Researcher: The target is phosphopantetheine adenylyltransferase from Bacillota.

Target sequence: MKKAIFPGSFDPITNGHLDIITRASHLFDEVIVVILENSEKRSAFTLEERLQFMKAACAKLANVRIDHDTCLTVEYARKHGASAIIRGVRSVKDYEYERDIASINQHMAEDIETILLFASPSQSFVSSTIIREMVRYGQDISAFVNDEVRKACVQRLKDEEGK

Starting binder: SLSRRLKKFMKEILLKMIGKFFGDEISDSDIEEVFDDVMGDDDDEDLEELKSKFSKVLRRLREKADDKDQFEKLARPLEYVIGSQLNN

A model of the two together, with the target as the first chain:
């Protein structure tokens, strides 16, 4: 049984994330999409909100599981018997960063591969951070997130403005 | 604590990678001494503080390497691996 993990903050999950998850789900027997709470970094959405968005977005993918934990990425992979870490790449800068990490990880754990999947052109300029900025400036994000996430982003902006 | 677990991983990766590529110049004892001195006994650092301390450890270990340019080629990926554990 070949398992892969796809770690990220998913704040929120985007159509770019879902594209990568879907493509990975065709390559592995199971894909675990996981939030690892390893920092005190403030997120735009709570852990529960992010998990709910992820579950809804991935609901039609039978071999995708949503999880969270408070351990390091390498610890999580070993704990769950994963043979691969999936990362999405949107740019040359992303590639160089992930290449260097993968090189070190190869030396640290030869039985865990890093697999890079390149974002489609339509999703290559979009991150969760850019999505949140687009909402702040009143821009339509419908092309980049599902409707549940879109509504939540707009509501979060309204909540911040009503402070 | 997350600080303690990340520090453990930081030391582990330094011992393995610097030992592999610079073991003739930088001993495990050197690595542990520098690491413990920089990190101290704190266990409540935030992630930015931990990244800064890790860079400081690397800068001090660099001074023990014969080929400092070659050391820098290893140091950059090591910093990236630490950052990757933060789930950005």
């Amino acid at each position: 049984m070949k398992k892969a993990i796809f770690p990220g903050s998913f704040d929120p999950i985007t159509n770019g994330h879902l594209d990568i998850i879907t493509r990975a789900s065709h390559l592995f027997d199971e894909v675990i999409v996981v939030i690892l709470e390893n920092s005190e970094k403030r997120s735009a959405f709570t852990l529960e909100e992010r998990l709910q968005f992820m579950k809804a977005a991935c609901a039609k993918l039978a071999n995708v599981r949503i999880d969270h934990d408070t351990c390091l990425t390498v610890e999580y992979a070993r704990k769950h018997g994963a043979s691969a870490i999936i990362r999405g790449v949107r740019s040359v800068k992303d590639y160089e960063y992930e290449r260097d990490i993968a090189s070190i990880n190869q030396h640290m754990a030869e039985d865990i591969e890093t697999i890079l999947l390149f974002a489609s052109p339509s999703q290559s300029f979009v991150s969760s951070t850019i999505i949140r900025e687009m909402v702040r400036y009143g821009q339509d994000i419908s092309a980049f997130v599902n409707d549940e996430v879109r509504k939540a982003c707009v509501q979060r902006l309204k909540d911040e403005e009503g402070k | 604590s997350l600080s303690r677990r990340l520090k453990k991983f930081m030391k582990e990766i330094l011992l393995k990678m610097i030992g592999k590529f610079f073991g003739d110049e930088i001993s495990d004892s050197d690595i542990e001494e520098v690491f413990d001195d920089v990190m101290g006994d704190d266990d409540d650092e935030d992630l930015e503080e931990l990244k800064s301390k890790f860079s400081k450890v690397l800068r001090r270990l660099r001074e023990k390497a014969d080929d400092k340019d070659q050391f820098e080629k290893l140091a950059r990926p090591l910093e990236y691996v630490i950052g990757s554990q933060l789930n950005n």

Modeller: All structures and outcomes here come from computational prediction, with nothing measured in a lab.

Researcher: The first round mutates the binder with L2->V, L78->F and V81->K. What happens?

Modeller: Predicted binding is much weaker, and the binder has no reliable placement. In the starting design, L2 in helix 1 touches the target's N38. In helix 4, L78 rests on target I104 and V81 on I101 and I104. Putting a charged lysine against those isoleucines is plausibly costly, though the three mutations aren't separated. The starting design remains the baseline.

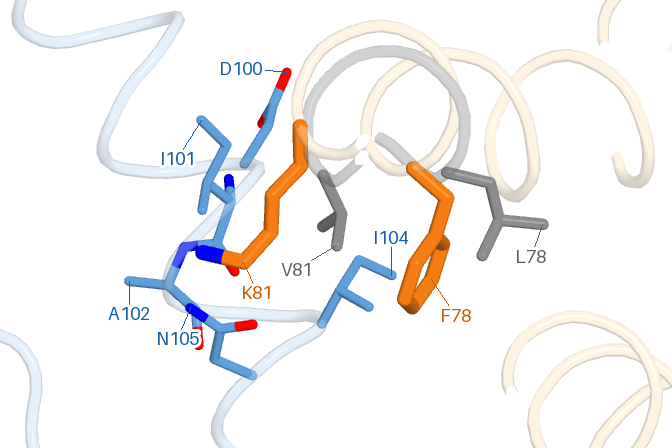
V81->K and L78->F overlaid on the earlier pose near target I101 and I104, with old side chains gray, new ones orange and target residues blue. The close-ups each come from a single predicted structure, whose polar contacts are dashed; only those that persist from model to model count as bonds in the text.

Researcher: What about F9->Y with Y80->H?

Modeller: The pair strengthens predicted binding and becomes the baseline. Position 9 in helix 1 touches target L72 with either ring. In helix 4, Y80 lies against target Y97, D100 and I101; histidine keeps Y97 and D100 and adds a hydrogen bond to D100. A small polar ring may suit that acidic neighbor, but either mutation could supply the gain.

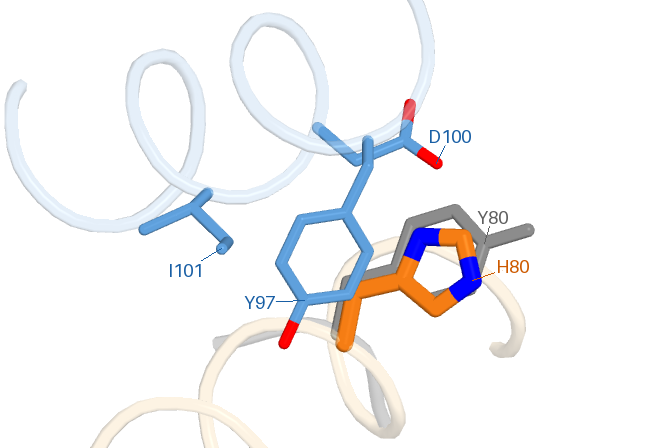
Y80->H beside target Y97, D100 and I101.

Researcher: And Y9->F together with M17->V?

Modeller: Predicted binding is weaker, so neither is kept. F9 reaches target N38 and C71 as well as L72, but the binder's E12 now sits near the target's similarly charged E75. Farther along helix 1, M17 spans target I104 and H107, while the shorter valine reaches only I104. The binder's K16 also loses its hydrogen bond to the H107 backbone.

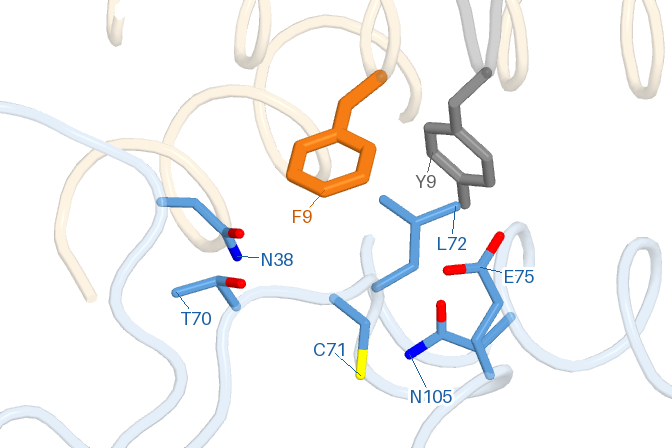
Y9->F near target N38, C71, L72 and E75.

Researcher: How do K16->F, K20->T and P77->K fare?

Modeller: They weaken predicted binding sharply, leaving no dependable model of the complex. In the baseline, both helix 1 lysines hydrogen-bond to target H107, K16 through that residue's backbone. P77 in helix 4 sits against target D100 and I104. Phenylalanine cannot donate K16's bond and threonine lacks K20's reach, but any of the three could be responsible.

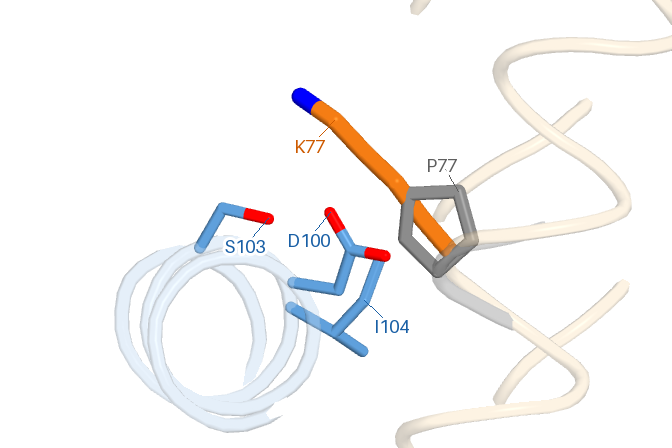
P77->K overlaid on the earlier pose beside target D100, S103 and I104.

Researcher: What does Y9->M do alone?

Modeller: It gives weaker predicted binding, and tyrosine stays. Like phenylalanine, methionine touches target N38, C71 and L72, and binder E12 again approaches target E75. Binder I13 also loses target I104 and M108. I infer that tyrosine holds helix 1 in a more favorable position, even though the alternatives touch more residues themselves.

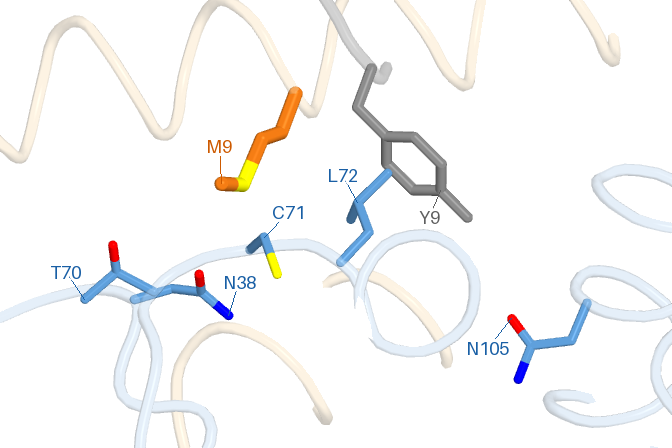
Y9->M near target N38, C71 and L72.

Researcher: Next is P77->L.

Modeller: Predicted binding is stronger, and leucine joins the baseline. It meets the same target residues as proline, D100 and I104, so new partners at this position don't explain the gain. Leucine may cover I104 better and is generally more comfortable in a helix. Elsewhere, binder L2 shifts from target N38 to C71 and L72, and binder R5 gains contact with target E75, although K20 loses its hydrogen bond.

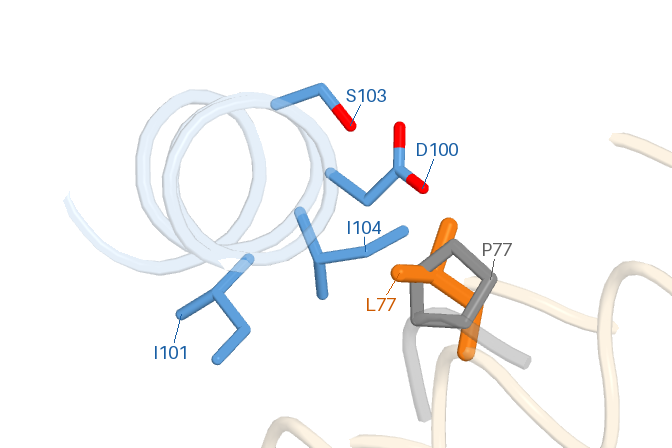
P77->L beside target D100, I101 and I104.

Researcher: What comes of I13->M and D46->S?

Modeller: Stronger predicted binding makes this the new baseline. Methionine in helix 1 touches target I104 and M108, just as isoleucine does. D46, in a binder loop, lies close to target E40, whereas serine makes no lasting contact. Removing a repulsion between acids is a reasonable explanation, though the flexible methionine may also contribute.

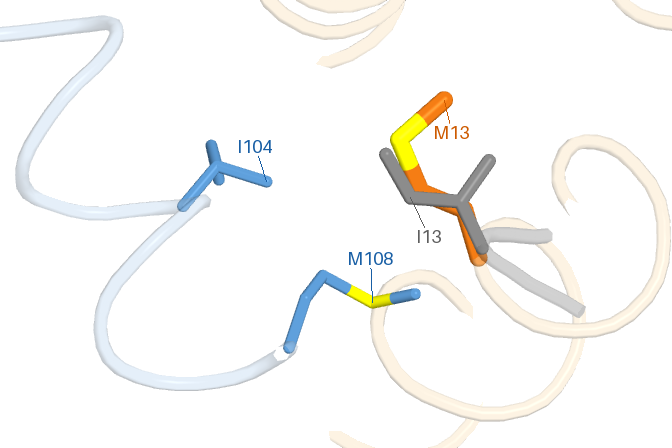
I13->M against target I104 and M108.

Researcher: Suppose the mutation is R5->E.

Modeller: Then predicted binding weakens, and R5 is retained. From helix 1, arginine forms a salt bridge with target E75 and a hydrogen bond to the T70 backbone. Glutamate finds a bond to the target's L72 backbone, but puts a negative charge beside E75. Trading attraction for repulsion probably outweighs that new bond.

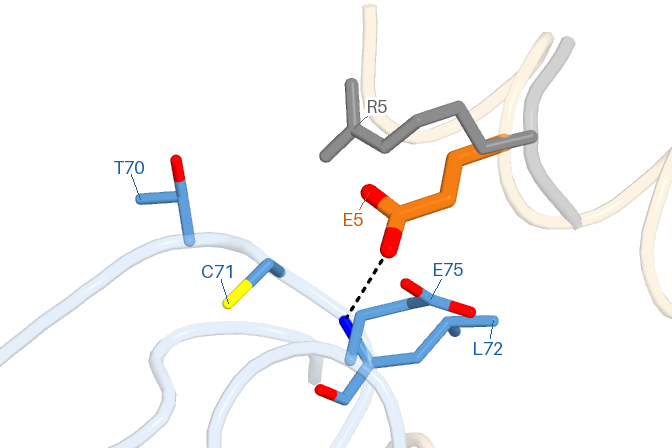
R5->E near target T70, C71, L72 and E75.

Researcher: And K16->I by itself?

Modeller: Predicted binding is far weaker, with no trustworthy pose, so lysine stays. K16 lays its chain along target H107 and M108 and hydrogen-bonds to the H107 backbone. Isoleucine offers a nonpolar surface but neither the reach nor the donor. This suggests K16 is an anchor, and that losing it could account for the earlier result with K16->F.

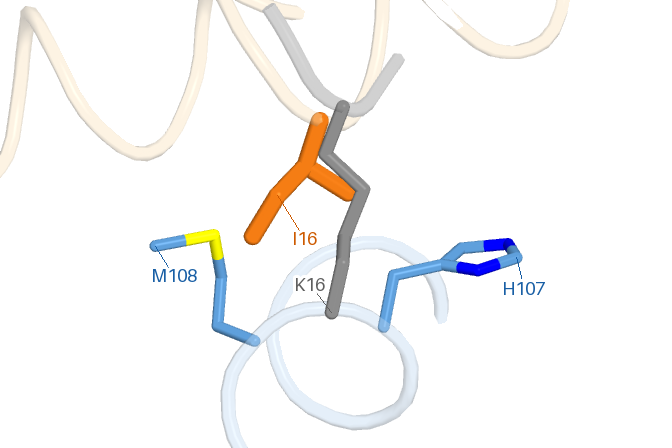
K16->I beside target H107 and M108.

Researcher: What about L47->Q, V81->I and S84->N?

Modeller: The combination is predicted to bind much more weakly and yields no convincing arrangement. In the baseline, L47 in helix 3 touches target N38, V81 sits against target I101 and I104, and S84 touches I101 while its backbone bonds to target T73. Isoleucine might crowd the valine site, or the new amides might suit their surroundings poorly; this round cannot say which.

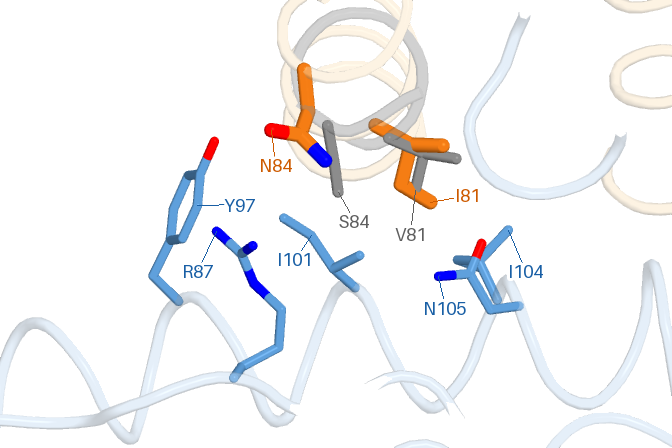
V81->I and S84->N overlaid on the earlier pose near target Y97, I101, I104 and N105.

Researcher: How does the binder take M13->F, H80->S and N87->I?

Modeller: Predicted binding becomes much weaker, and its position on the target is uncertain. Baseline M13 touches target I104 and M108, and H80 now lies against target Y97 and I101. N87, in the terminal loop, touches target G8 and L36 and hydrogen-bonds to the G8 backbone. Isoleucine's side chain cannot make that bond, serine covers less surface, and phenylalanine is more rigid than methionine. Any of these could matter.

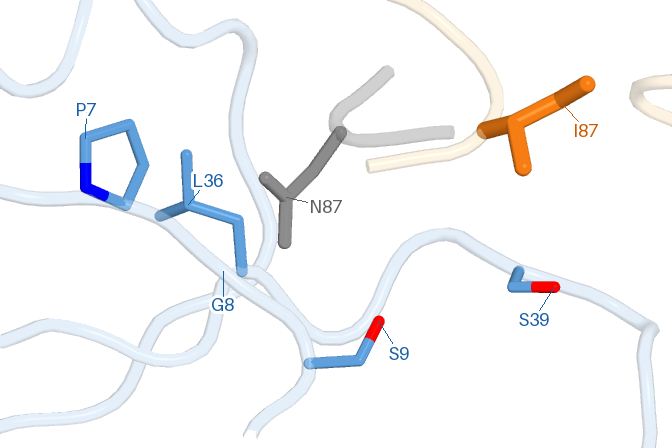
N87->I overlaid on the earlier pose near target P7, G8, S9 and L36.

Researcher: Now S46->T, R62->K and S84->W.

Modeller: These make predicted binding stronger, and all three enter the baseline. Binder positions 46 and 62 have no persistent target contact before or after. In helix 4, tryptophan keeps serine's backbone bond to target T73 and contact with I101, then extends to the target's I85, R87, Y97 and N105 and hydrogen-bonds to E98. The binder's Q85 also gains a bond to N105. A large ring filling a pocket, with its NH available to an acid, is the likeliest explanation, although W84 isn't tested alone.

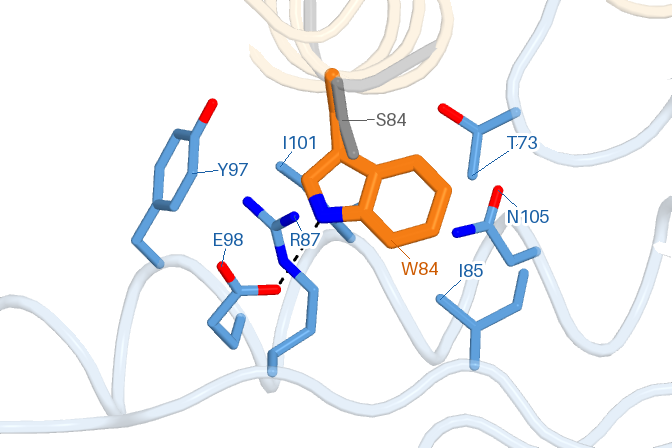
S84->W among target T73, I85, R87, Y97, E98, I101 and N105.

Researcher: What is the effect of L47->N with Q85->E?

Modeller: Predicted binding is much weaker. The binder's Q85 in helix 4 hydrogen-bonds to the backbones of target T73 and V74 and to N105. Glutamate still bonds to T73 and gains a backbone bond to target N38, but loses V74 and N105, probably because it lacks glutamine's donor group. N47 replaces leucine's packing against N38 with hydrogen bonds to target N38 and E40. Binder L2 and R5 also lose contacts, and the baseline stands.

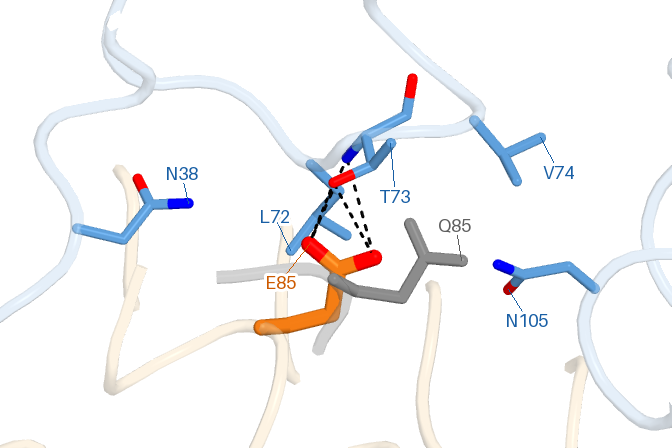
Q85->E near target N38, L72, T73, V74 and N105.

Researcher: And L47->N, L78->M and Q85->E together?

Modeller: Again, far weaker predicted binding. N47 and E85 make the same exchanges, including the lost bonds to target V74 and N105. M78 only grazes target I104, which leucine contacts steadily. Since the other two mutations already cause a large drop, methionine's share is unclear.

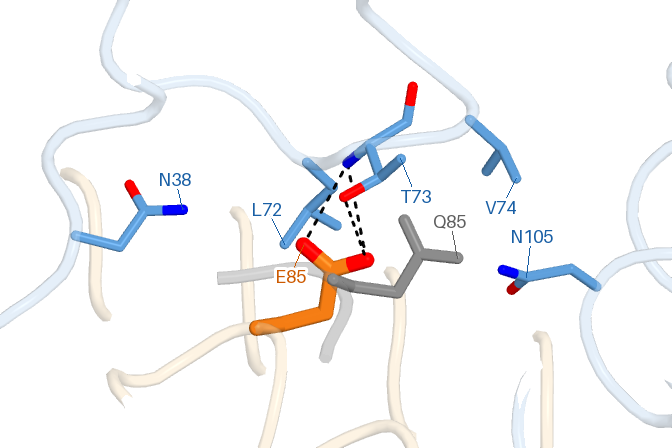
Q85->E beside target L72, T73, V74 and N105.

Researcher: What does L78->M do on its own?

Modeller: It weakens predicted binding, so L78 remains. Methionine makes no sustained contact with target I104, and the binder's L77 and H80 both lose target I101. Leucine's branched shape seems to help seat this stretch of helix 4 against the isoleucines.

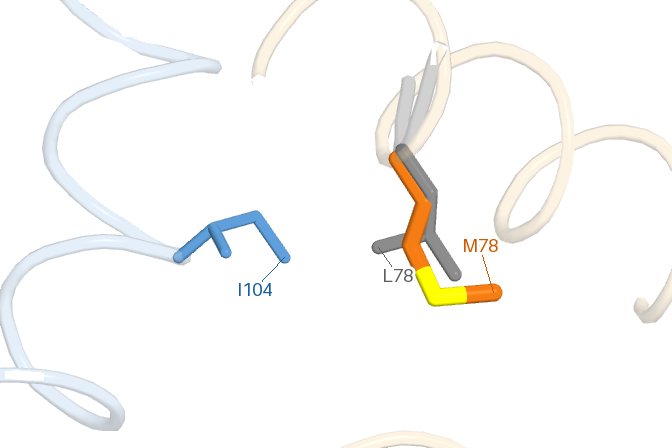
L78->M beside target I104.

Researcher: How about L47->N, G83->E and Q85->E?

Modeller: That set is predicted to bind much more weakly than the baseline. G83 in helix 4 has no regular target contact, and glutamate there merely brushes target Y97. N47 again bonds to target N38 and E40, while E85 again loses V74 and N105. The recurring pair is the likely cause.

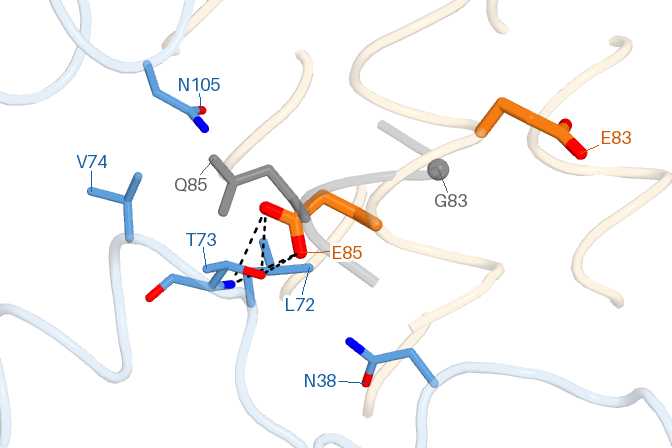
Q85->E and G83->E, shown with target N38, L72, T73, V74 and N105.

Researcher: And L77->A with Q85->E?

Modeller: Predicted binding is weaker, and neither is kept. Alanine still touches target D100 and I104 but loses the I101 contact that L77 has in this baseline. E85 loses the same bonds as before, and binder L2 and R5 again give up contacts. The decline is smaller than in the rounds containing L47->N, hinting that replacing L47 adds its own cost, though neither it nor Q85->E is isolated.

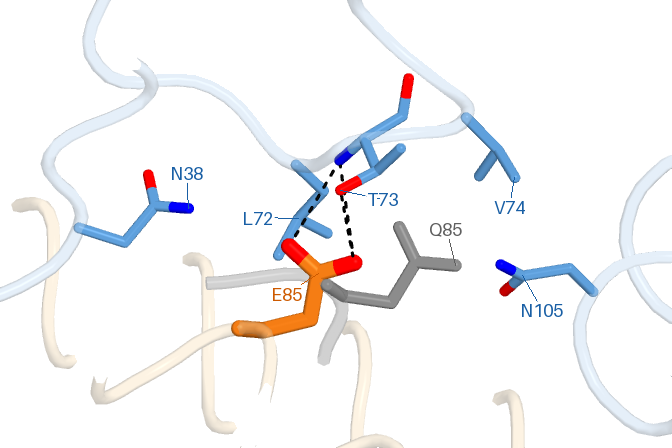
Q85->E shown with target L72, T73, V74 and N105.

Researcher: Which design is best overall?

Modeller: The one carrying F9->Y, I13->M, D46->T, R62->K, P77->L, Y80->H and S84->W. Its predicted binding is much stronger than the starting design's, and its interface is modelled with confidence.

Final binder: SLSRRLKKYMKEMLLKMIGKFFGDEISDSDIEEVFDDVMGDDDDETLEELKSKFSKVLRRLKEKADDKDQFEKLARLLEHVIGWQLNN

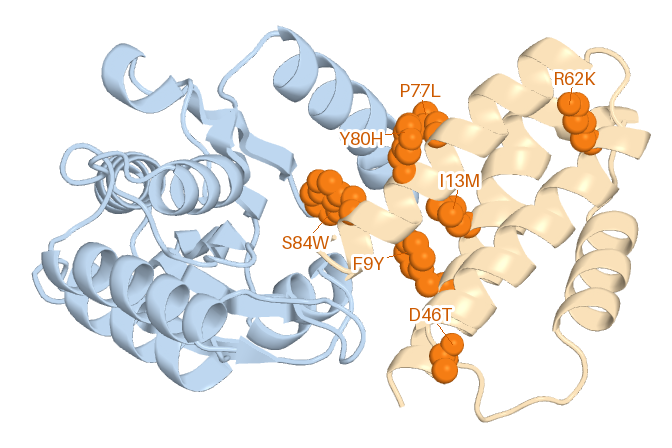
The final complex, with the target pale blue, the binder pale orange and side chains that differ from the start as orange spheres.

Researcher: So what does this target want from a binder?

Modeller: The predictions favor nonpolar cover over the target's I101, I104 and M108, with well-placed polar anchors around it. On binder helix 4, that means leucines at 77 and 78, valine at 81 and histidine at 80 against target Y97. Tryptophan appears to suit 84, where it reaches target E98, and glutamine at 85 links to target T73, V74 and N105.

On helix 1, single mutations support arginine at 5 for target E75, tyrosine at 9 against target L72, and lysine at 16 for the target's H107 backbone. The methionines at 13 and 17, L47 and N87 are part of the favored interface too, though the evidence comes only from combined mutations.

The predictions argue against an acid at binder position 5, probably also at 46 and 85, against a nonpolar replacement for K16, and against methionine at 9 or 78. Lysine at 77 or 81 and an amide at 47 appear only in combinations with much weaker predicted binding, so they remain suspects.